# An antibody Fv against a bacterial DUF2283 protein

The binder covers a largely acidic face of a bacterial DUF2283 domain-containing protein, made of strands, loops and a short helix, with hydrophobic side chains among the charges. Structures and outcomes alike are computed, with no laboratory measurement behind them.

Target: MKITYDPEVDVLRILFSDLPIEESDEEKPGVIFDYDRDGNIVGLEILDASVRIDNPRSVEYSIPTRSQIF

Starting design: VH: QVQLQQSGPGLVKPSQTLSLTCGISGDLSNLARSRWNWLRQSPSRGLEWLGRTALKGNSYNDYAVSMKSRITINPDTSRNQFSLQLNSVTPEDTAVYYCARAYRVGRSQGYGAFDVWGRGTLVTVSS VL: QSVLTQPPSASGTPGQRVTISCSGSSSNIGSSLVNWYQQVPGKPPKLLIYYNNNRASGVSDRFSGSKSGTSASLAISGLQSEDEADYYCEARDKSILGQVFGGGTKLTVL

The predicted pose of the binder on its target:
């Protein structure tokens, strides 16, 4: 998964795969989803990202630790 | 190539609804990257973007803030066309109205550039 | 009253290079791609330059675009009589969430 914020054009892009885009829909104002031939999401773009996201220059990624049962 | 054919009346009375239709023909293989826009041009206001739609299913319509209360853009996927309705017109709405394709290249930024334009329809708002 | 500011006119002689400026703000040119259009009287606008500096299909390499900060520029080298037209810049403005245009520049070839 690749996340890119370009501040020169204020676009946040998330790519889930390199598969060709078959269809794109603007599901919310300025939020465009890209789909492959089978309808899977291959990426999205958030336009005017600084208006829509509090801090588009920062990402927090965490994997929660779960208790194990032996 | 994509071509746009505009139709609709050139004279509308004040307080009534301006109604235009734009037909789309030619190579429609890239509809996923295309958005369909209405614009207008007048000597006093220059070029103005009014709004856009898509011909595909769940796409969101986007309207200029100044026009939101009066404008409706309707896609018609079965006919490959889209319409403009502008309510409660005044003489300040007199302009040449254009439909245009905005084409989004790959994963590039923005909504695309207006790469195909209709011929324009002069709409006069007068009693 | 255009959101983007262009000089109302520009001129040059055949063979010269001319530039047309487009001044905006951080809410539009400073955070958006800039497109340029040519309009011959009586015809619709025609796309010349998209995404700051890319020429549209069929557009001569005499046309070039650039963007720096909140300003953009269209350059025409080797000026020809058929370049006489109106030229418009366009960008998205995030404060109004819509497309905005310059007032246009009438280019005269002397």
């Amino acid at each position: 998964m690749k996340i890119t914020y370009d501040p020169e054009v204020d676009v946040l892009r998330i790519l889930f795969s390199d598969l060709p885009i078959e269809e794109s829909d603007e599901e919310k104002p300025g939020v465009i989803f890209d789909y492959d031939r089978d309808g899977n999401i291959v990426g999205l773009e958030i336009l005017d990202a600084s208006v829509r996201i509090d801090n588009p220059r920062s990402v927090e990624y965490s994997i929660p630790t779960r208790s194990q049962i032996f | 190539q994509v071509q746009l054919q505009q139709s609709g009346p050139g004279l509308v009375k004040p307080s009534q609804t301006l109604s235009l239709t734009c037909g789309i023909s030619g190579d429609l293989s890239n509809l996923a990257r295309s958005r369909w826009n209405w614009l207008r041009q007048s000597p006093s206001r220059g070029l103005e973007w009014l709004g856009r739609t898509a011909l595909k299913g769940n796409s969101y319509n986007d309207y200029a803030v100044s026009m939101k209360s009066r404008i409706t853009i309707n896609p018609d996927t079965s006919r490959n066309q889209f319409s403009l309705q502008l309510n409660s017109v005044t003489p300040e709405d007199t302009a040449v109205y254009y439909c245009a394709r905005a084409y989004r290249v790959g994963r590039s930024q923005g909504y695309g550039a207006f790469d195909v334009w209709g011929r324009g329809t002069l709409v006069t708002v007068s009693s | 009253q255009s959101v983007l500011t262009q000089p109302p006119s520009a001129s040059g002689t055949p063979g010269q290079r001319v530039t047309i400026s487009c001044s905006g703000s951080s809410s539009n040119i400073g955070s958006s791609l800039v497109n340029w259009y040519q309009q011959v009287p009586g015809k619709p606008p025609k796309l010349l330059i998209y995404y700051n500096n890319n020429r549209a299909s069929g557009v001569s390499d005499r046309f070039s675009g650039s963007k720096s900060g909140t300003s953009a520029s269209l350059a025409i080298s080797g000026l020809q009589s058929e370049d006489e037209a109106d030229y418009y810049c366009e960008a998205r403005d995030k404060s109004i969430l819509g497309q905005v245009f310059g007032g246009g520049t009438k280019l005269t070839v002397l």

H: and L: mark the binder's heavy and light chains, and unprefixed residues are the target's. Numbering is sequential along each chain.

## Round 1: H:arginine 35 to glutamine

H:Arg35, in CDR-H1, hydrogen-bonds to the backbone of Ser24. Computationally, the glutamine variant binds far better than the starting design and becomes the running best.

H:Gln35 only grazes Glu26, but the interface shifts: H:Tyr111 gains a hydrogen bond to Asp48 and H:Asp62 meets Pro29, while H:Arg104 loses its salt bridge to Asp34. Removing the bulky arginine may let the binder settle better.

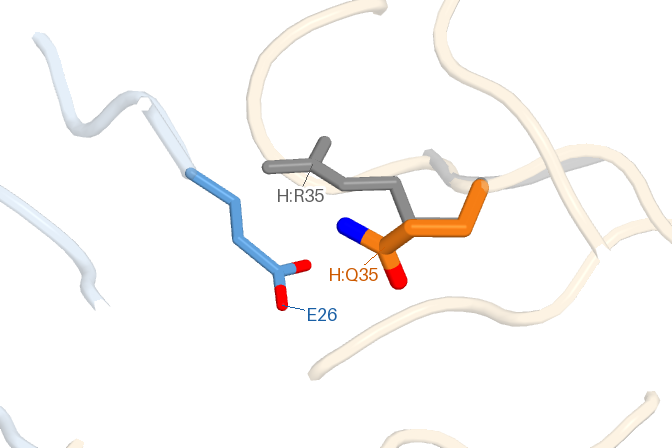
H:arginine 35 to glutamine near Glu26, with the old binder overlaid on the new pose, the old side chain gray, the new orange and target residues blue. Each close-up shows one of several predicted models, with close polar atoms joined by dashes; the text counts only contacts that most of the models share.

## Round 2: H:asparagine 61 to threonine and H:serine 108 to phenylalanine

H:Asn61, in CDR-H2, brushes Pro29. H:Ser108, in CDR-H3, hydrogen-bonds to Arg13 and, through its backbone, to Glu45. Given both substitutions, the variant is expected to fall short of the running best.

H:Thr61 remains peripheral. H:Phe108 lies against Arg13 and Glu45, keeping only the backbone bond, and H:Lys56 loses its salt bridge to Glu23. The ring may crowd this polar site, though neither substitution is isolated.

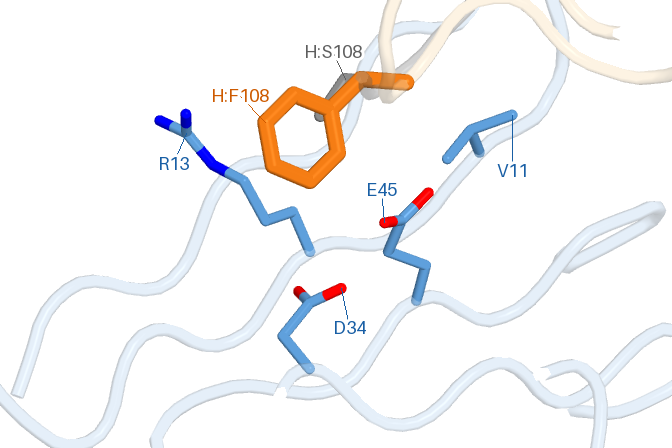
H:serine 108 to phenylalanine, with Val11, Arg13, Asp34 and Glu45.

## Round 3: H:arginine 104 to lysine

H:Arg104, in CDR-H3, rests on Ile32 and forms a salt bridge with Glu45. Lysine here yields a looser predicted binder.

Both interactions survive, so the contacts do not explain the loss.

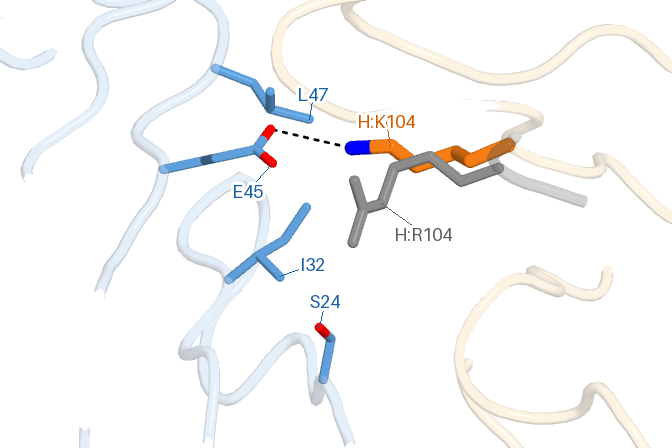
H:arginine 104 to lysine, with Ser24, Ile32, Glu45 and Leu47.

## Round 4: L:glycine 30 to asparagine and L:serine 32 to arginine

In CDR-L1, L:Gly30 skims Pro7 and Glu8, and L:Ser32 bonds backbone to backbone with Glu8. With this pair, the modelled binder grips the target worse.

L:Arg32 keeps that bond and adds salt bridges to Asp10 and Asp48, but L:Asn30 makes no lasting contact and L:Lys94 loses its hydrogen bond to Ser50. The arginine may compete for acids the light chain already engages, or losing the glycine may strain the loop.

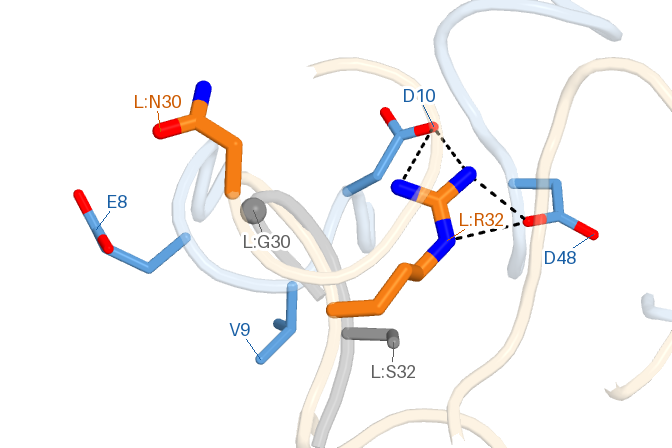
L:serine 32 to arginine and L:glycine 30 to asparagine, with Glu8, Val9, Asp10 and Asp48.

## Round 5: H:tyrosine 111 to tryptophan

H:Tyr111, in CDR-H3, sits against Leu47 and Asp48 and hydrogen-bonds to Asp48 and the target's Arg52. Computationally, tryptophan binds less favorably than the running best.

The indole keeps the Leu47 and Asp48 contacts and reaches Gly30, but the bond to Arg52 goes, and H:Tyr60 lets go of Glu26. Tyrosine's size and hydroxyl probably fit better.

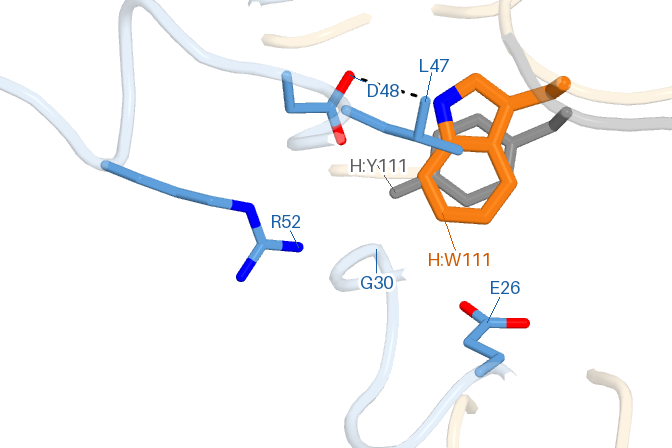
H:tyrosine 111 to tryptophan, with Glu26, Gly30, Leu47, Asp48 and Arg52.

## Round 6: H:serine 108 to arginine

H:Ser108 holds its hydrogen bonds to Arg13 and Glu45. Given arginine, the variant is expected to trail the running best.

H:Arg108 presses against Arg13 and loses those bonds. A long cation beside another likely displaces the loop's backbone from Glu45.

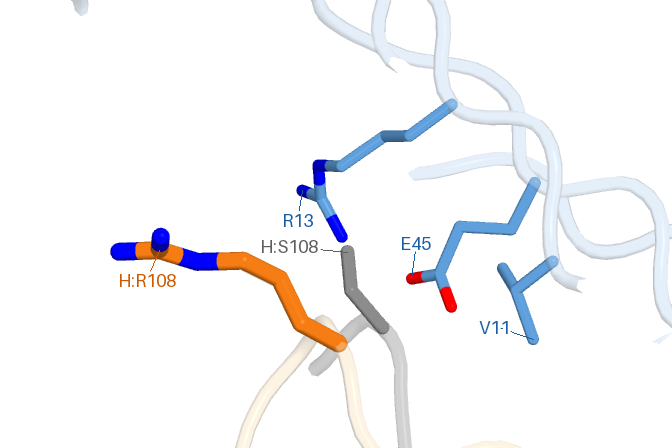
H:serine 108 to arginine, with Val11, Arg13 and Glu45.

## Round 7: H:tyrosine 111 to lysine

H:Tyr111 links Leu47, Asp48 and the target's Arg52. Lysine here yields a far looser predicted binder.

No reliable pose emerges, so new contacts cannot be read. A flexible cation presumably cannot replace the ring against Leu47 and may repel Arg52.

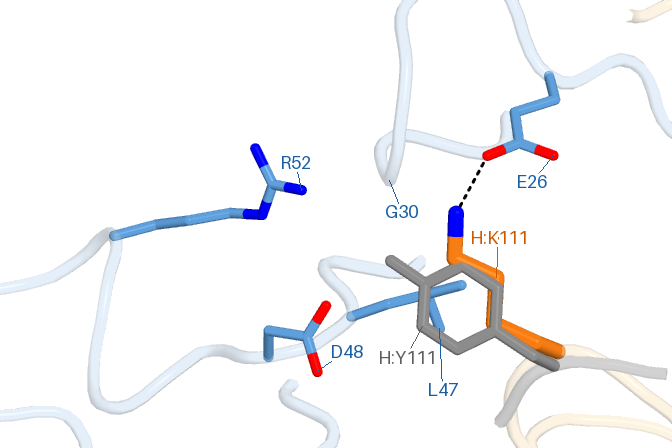
H:tyrosine 111 to lysine, with Glu26, Gly30, Leu47, Asp48 and Arg52.

## Round 8: H:arginine 107 to tyrosine

H:Arg107, in CDR-H3, lies on Ile21 and Arg13, close to the latter's positive charge. With tyrosine, the binder is predicted to grip better, and this becomes the running best.

H:Tyr107 covers Arg13, Ile21 and Ser24, and H:Ala32 settles against Glu23 and Asp25. A neutral ring plausibly preserves packing while removing repulsion, outweighing the lost salt bridges from H:Lys56 to Glu23 and H:Arg104 to Glu45.

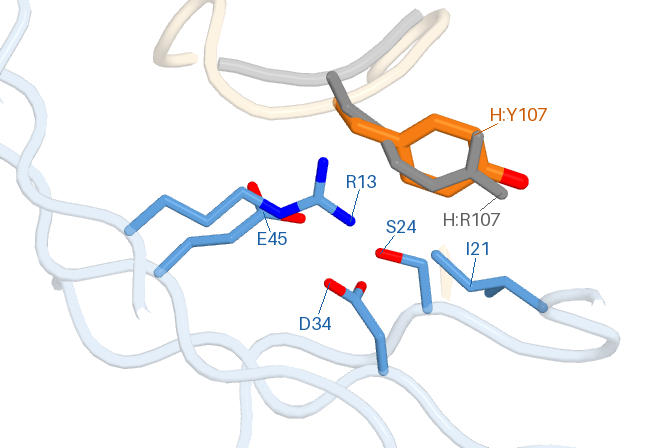
H:arginine 107 to tyrosine, with Arg13, Ile21, Ser24, Asp34 and Glu45.

## Round 9: H:alanine 32 to leucine and H:arginine 52 to phenylalanine

H:Ala32, in CDR-H1, touches Glu23 and Asp25, while H:Arg52, in CDR-H2, forms a salt bridge with Glu26. Computationally, the double variant binds far less favorably than the running best.

Its placement on the target is too uncertain to interpret. Both substitutions put hydrophobic bulk against an acidic strand, and either could be responsible.

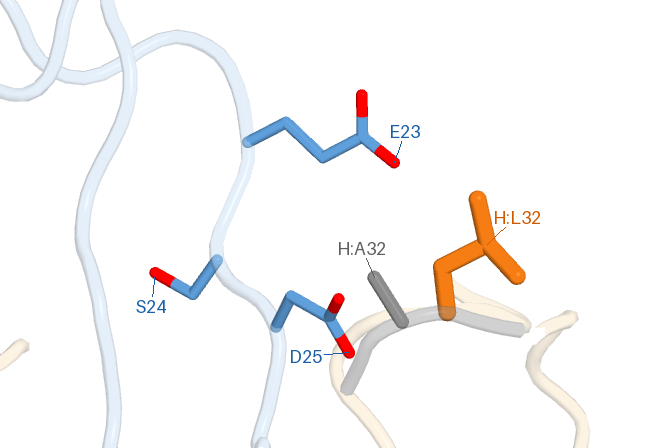
H:alanine 32 to leucine, with Glu23, Ser24 and Asp25.

## Round 10: L:leucine 97 to phenylalanine

L:Leu97, in CDR-L3, nestles against Asp48 and Val51. Given phenylalanine, the variant is expected to fall far short of the running best.

The ring leaves Asp48 and lies on Val51 and the target's Arg52, while H:Ala32 and H:Lys56 lose contacts along Asp25 to Glu27. Extra bulk at the helix may tilt the whole binder.

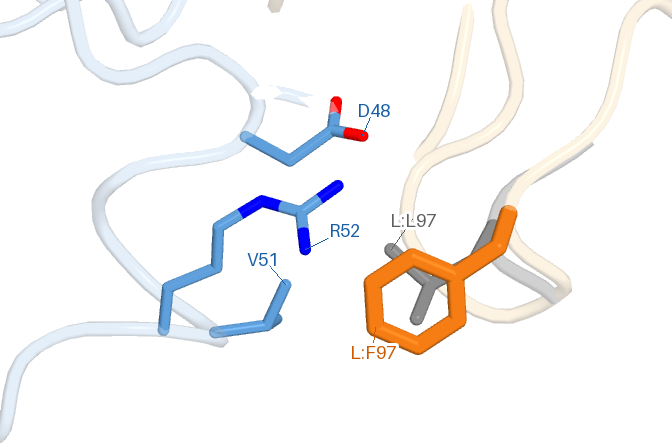
L:leucine 97 to phenylalanine, with Asp48, Val51 and Arg52.

## Round 11: H:serine 108 to glycine and H:glutamine 109 to arginine

H:Ser108 bonds to Arg13 and Glu45, and its neighbor H:Gln109 grazes Val9 and Val11. Together, the substitutions yield a tighter predicted binder, which becomes the running best.

H:Gly108 keeps only the backbone bond to Glu45, and H:Arg109 stays marginal, so the contacts do not explain the gain. Glycine may relax the loop, or arginine may complement the acidic surface; neither is tested alone.

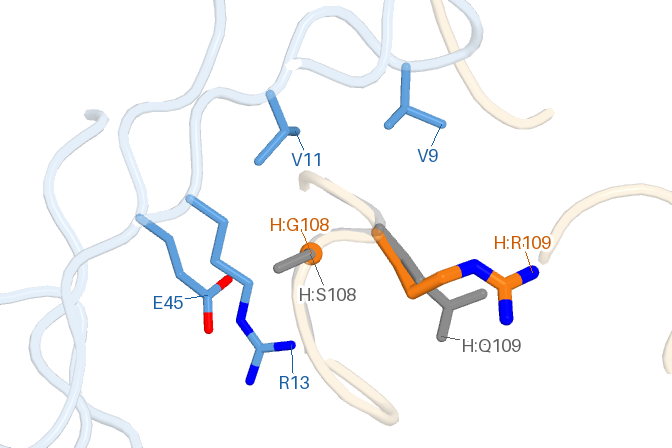
H:serine 108 to glycine and H:glutamine 109 to arginine, with Val9, Val11, Arg13 and Glu45.

## Round 12: H:glutamine 35 to lysine and L:leucine 97 to phenylalanine

H:Gln35 brushes Glu26, and L:Leu97 rests on Asp48. With both substitutions, the modelled binder grips the target far worse.

H:Lys35 forms a salt bridge with Glu26 as H:Arg52 loses its own, and L:Phe97 again leaves Asp48, touching Val51. Given round 10, the phenylalanine is the likelier cause.

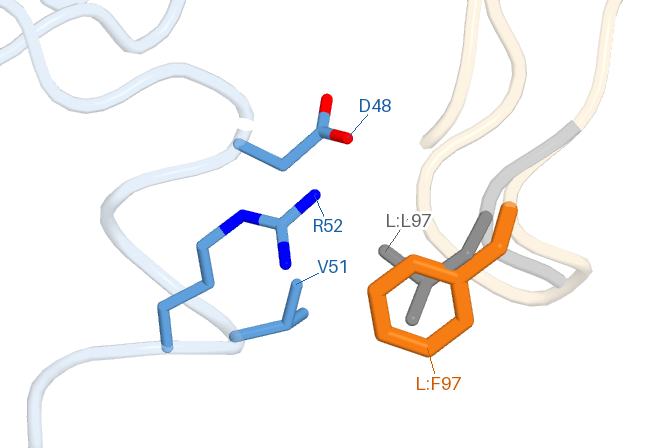
L:leucine 97 to phenylalanine, with Asp48, Val51 and Arg52.

## Round 13: H:tyrosine 107 to arginine and L:serine 32 to threonine

H:Tyr107 covers Arg13, Ile21 and Ser24, and L:Ser32 bonds to the Glu8 backbone. Computationally, this variant binds far less favorably than the running best.

L:Thr32 keeps the backbone bond. H:Arg107 bonds to Ser24 and pairs with Asp34 but again crowds the charge of Arg13, and H:Tyr60 loses Glu27 and Lys28. Repulsion would agree with round 8, although the threonine may contribute.

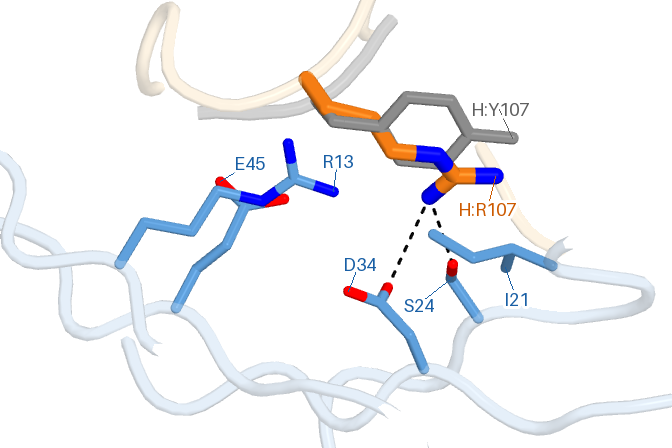
H:tyrosine 107 to arginine, with Arg13, Ile21, Ser24, Asp34 and Glu45.

## Round 14: H:tyrosine 60 to phenylalanine

H:Tyr60, in CDR-H2, lies along Glu26, Glu27, Lys28 and Pro29. Given phenylalanine, the variant is expected to roughly equal the running best, which stays in place.

Only the Glu27 contact goes, suggesting that the ring matters more than the hydroxyl.

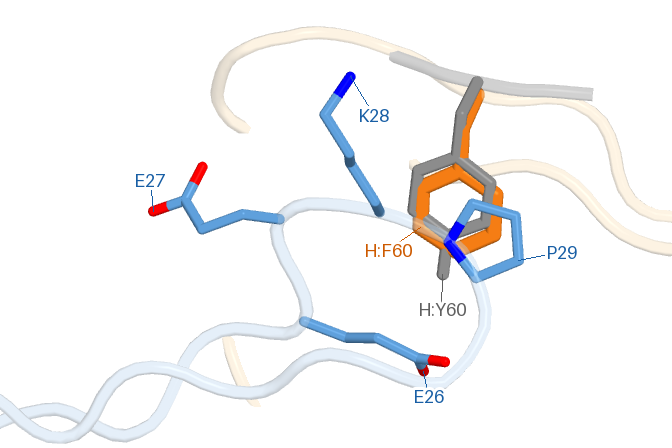
H:tyrosine 60 to phenylalanine, with Glu26, Glu27, Lys28 and Pro29.

## Round 15: H:glutamine 35 to lysine

H:Gln35 sits lightly against Glu26. Lysine alone yields a predicted binder about equivalent to the running best and is not kept.

H:Lys35 pairs with Asp25 and bonds to the Glu26 backbone, while L:Lys94 trades Asp10 and Ser50 for a salt bridge with Asp48. Gains and losses appear to cancel, further implicating L:Phe97 in round 12.

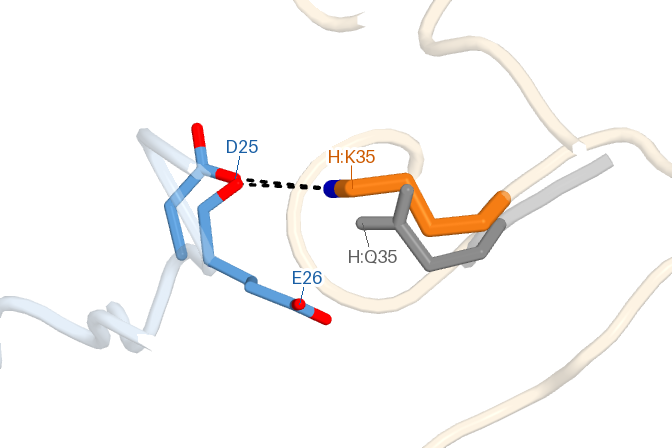
H:glutamine 35 to lysine, with Asp25 and Glu26.

## Round 16: H:arginine 52 to serine

H:Arg52 forms a salt bridge with Glu26. With serine, the binder is predicted to grip far worse.

H:Ser52 makes no stable target contact, H:Ala32 slips off Glu23 and Asp25, and H:Tyr60 loses Glu27. The salt bridge probably anchors this strand, which also fits round 9.

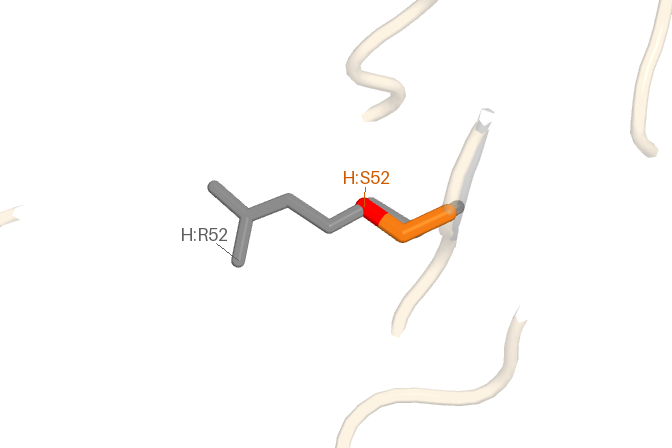
H:arginine 52 to serine, with the old binder overlaid on the new pose and no target residue near enough to draw.

## The final design

The overall best comes from round 11 and carries H:Gln35, H:Tyr107, H:Gly108 and H:Arg109. It is predicted to bind far better than the start, with a confidently modelled interface.

Final design: VH: QVQLQQSGPGLVKPSQTLSLTCGISGDLSNLARSQWNWLRQSPSRGLEWLGRTALKGNSYNDYAVSMKSRITINPDTSRNQFSLQLNSVTPEDTAVYYCARAYRVGYGRGYGAFDVWGRGTLVTVSS VL: QSVLTQPPSASGTPGQRVTISCSGSSSNIGSSLVNWYQQVPGKPPKLLIYYNNNRASGVSDRFSGSKSGTSASLAISGLQSEDEADYYCEARDKSILGQVFGGGTKLTVL

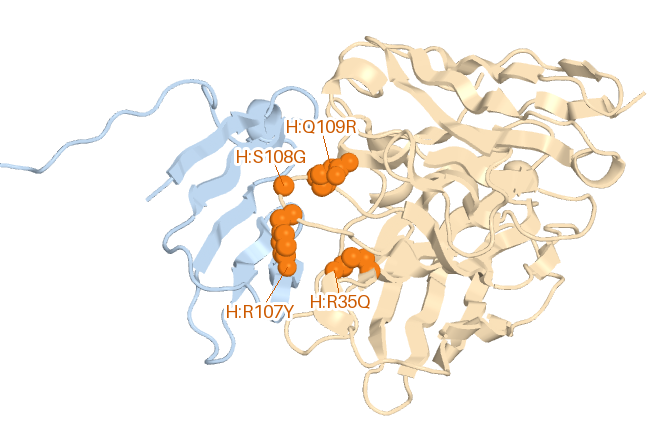
The final complex, with the target pale blue, the binder pale orange and side chains differing from the start as orange spheres.

## What this target wants

Along the strand and loop from Glu23 to Pro29, the predictions favor H:Arg52 paired with Glu26, an aromatic ring at H:60, and glutamine or lysine over arginine at H:35.

In CDR-H3, they favor arginine at H:104 over Ile32, tyrosine at H:107 against Arg13 and Ile21, a small residue at H:108 whose backbone reaches Glu45, and tyrosine at H:111 against Leu47 and Asp48. At the helix, they favor leucine at L:97. L:Arg92 and L:Lys94 engage Asp48 and Asp10 but are never varied.

The predictions disfavor positive charge beside Arg13, larger rings at H:111 or L:97, and removing the H:Arg52 salt bridge. Acidic as this face is, extra salt bridges do not by themselves improve predicted binding.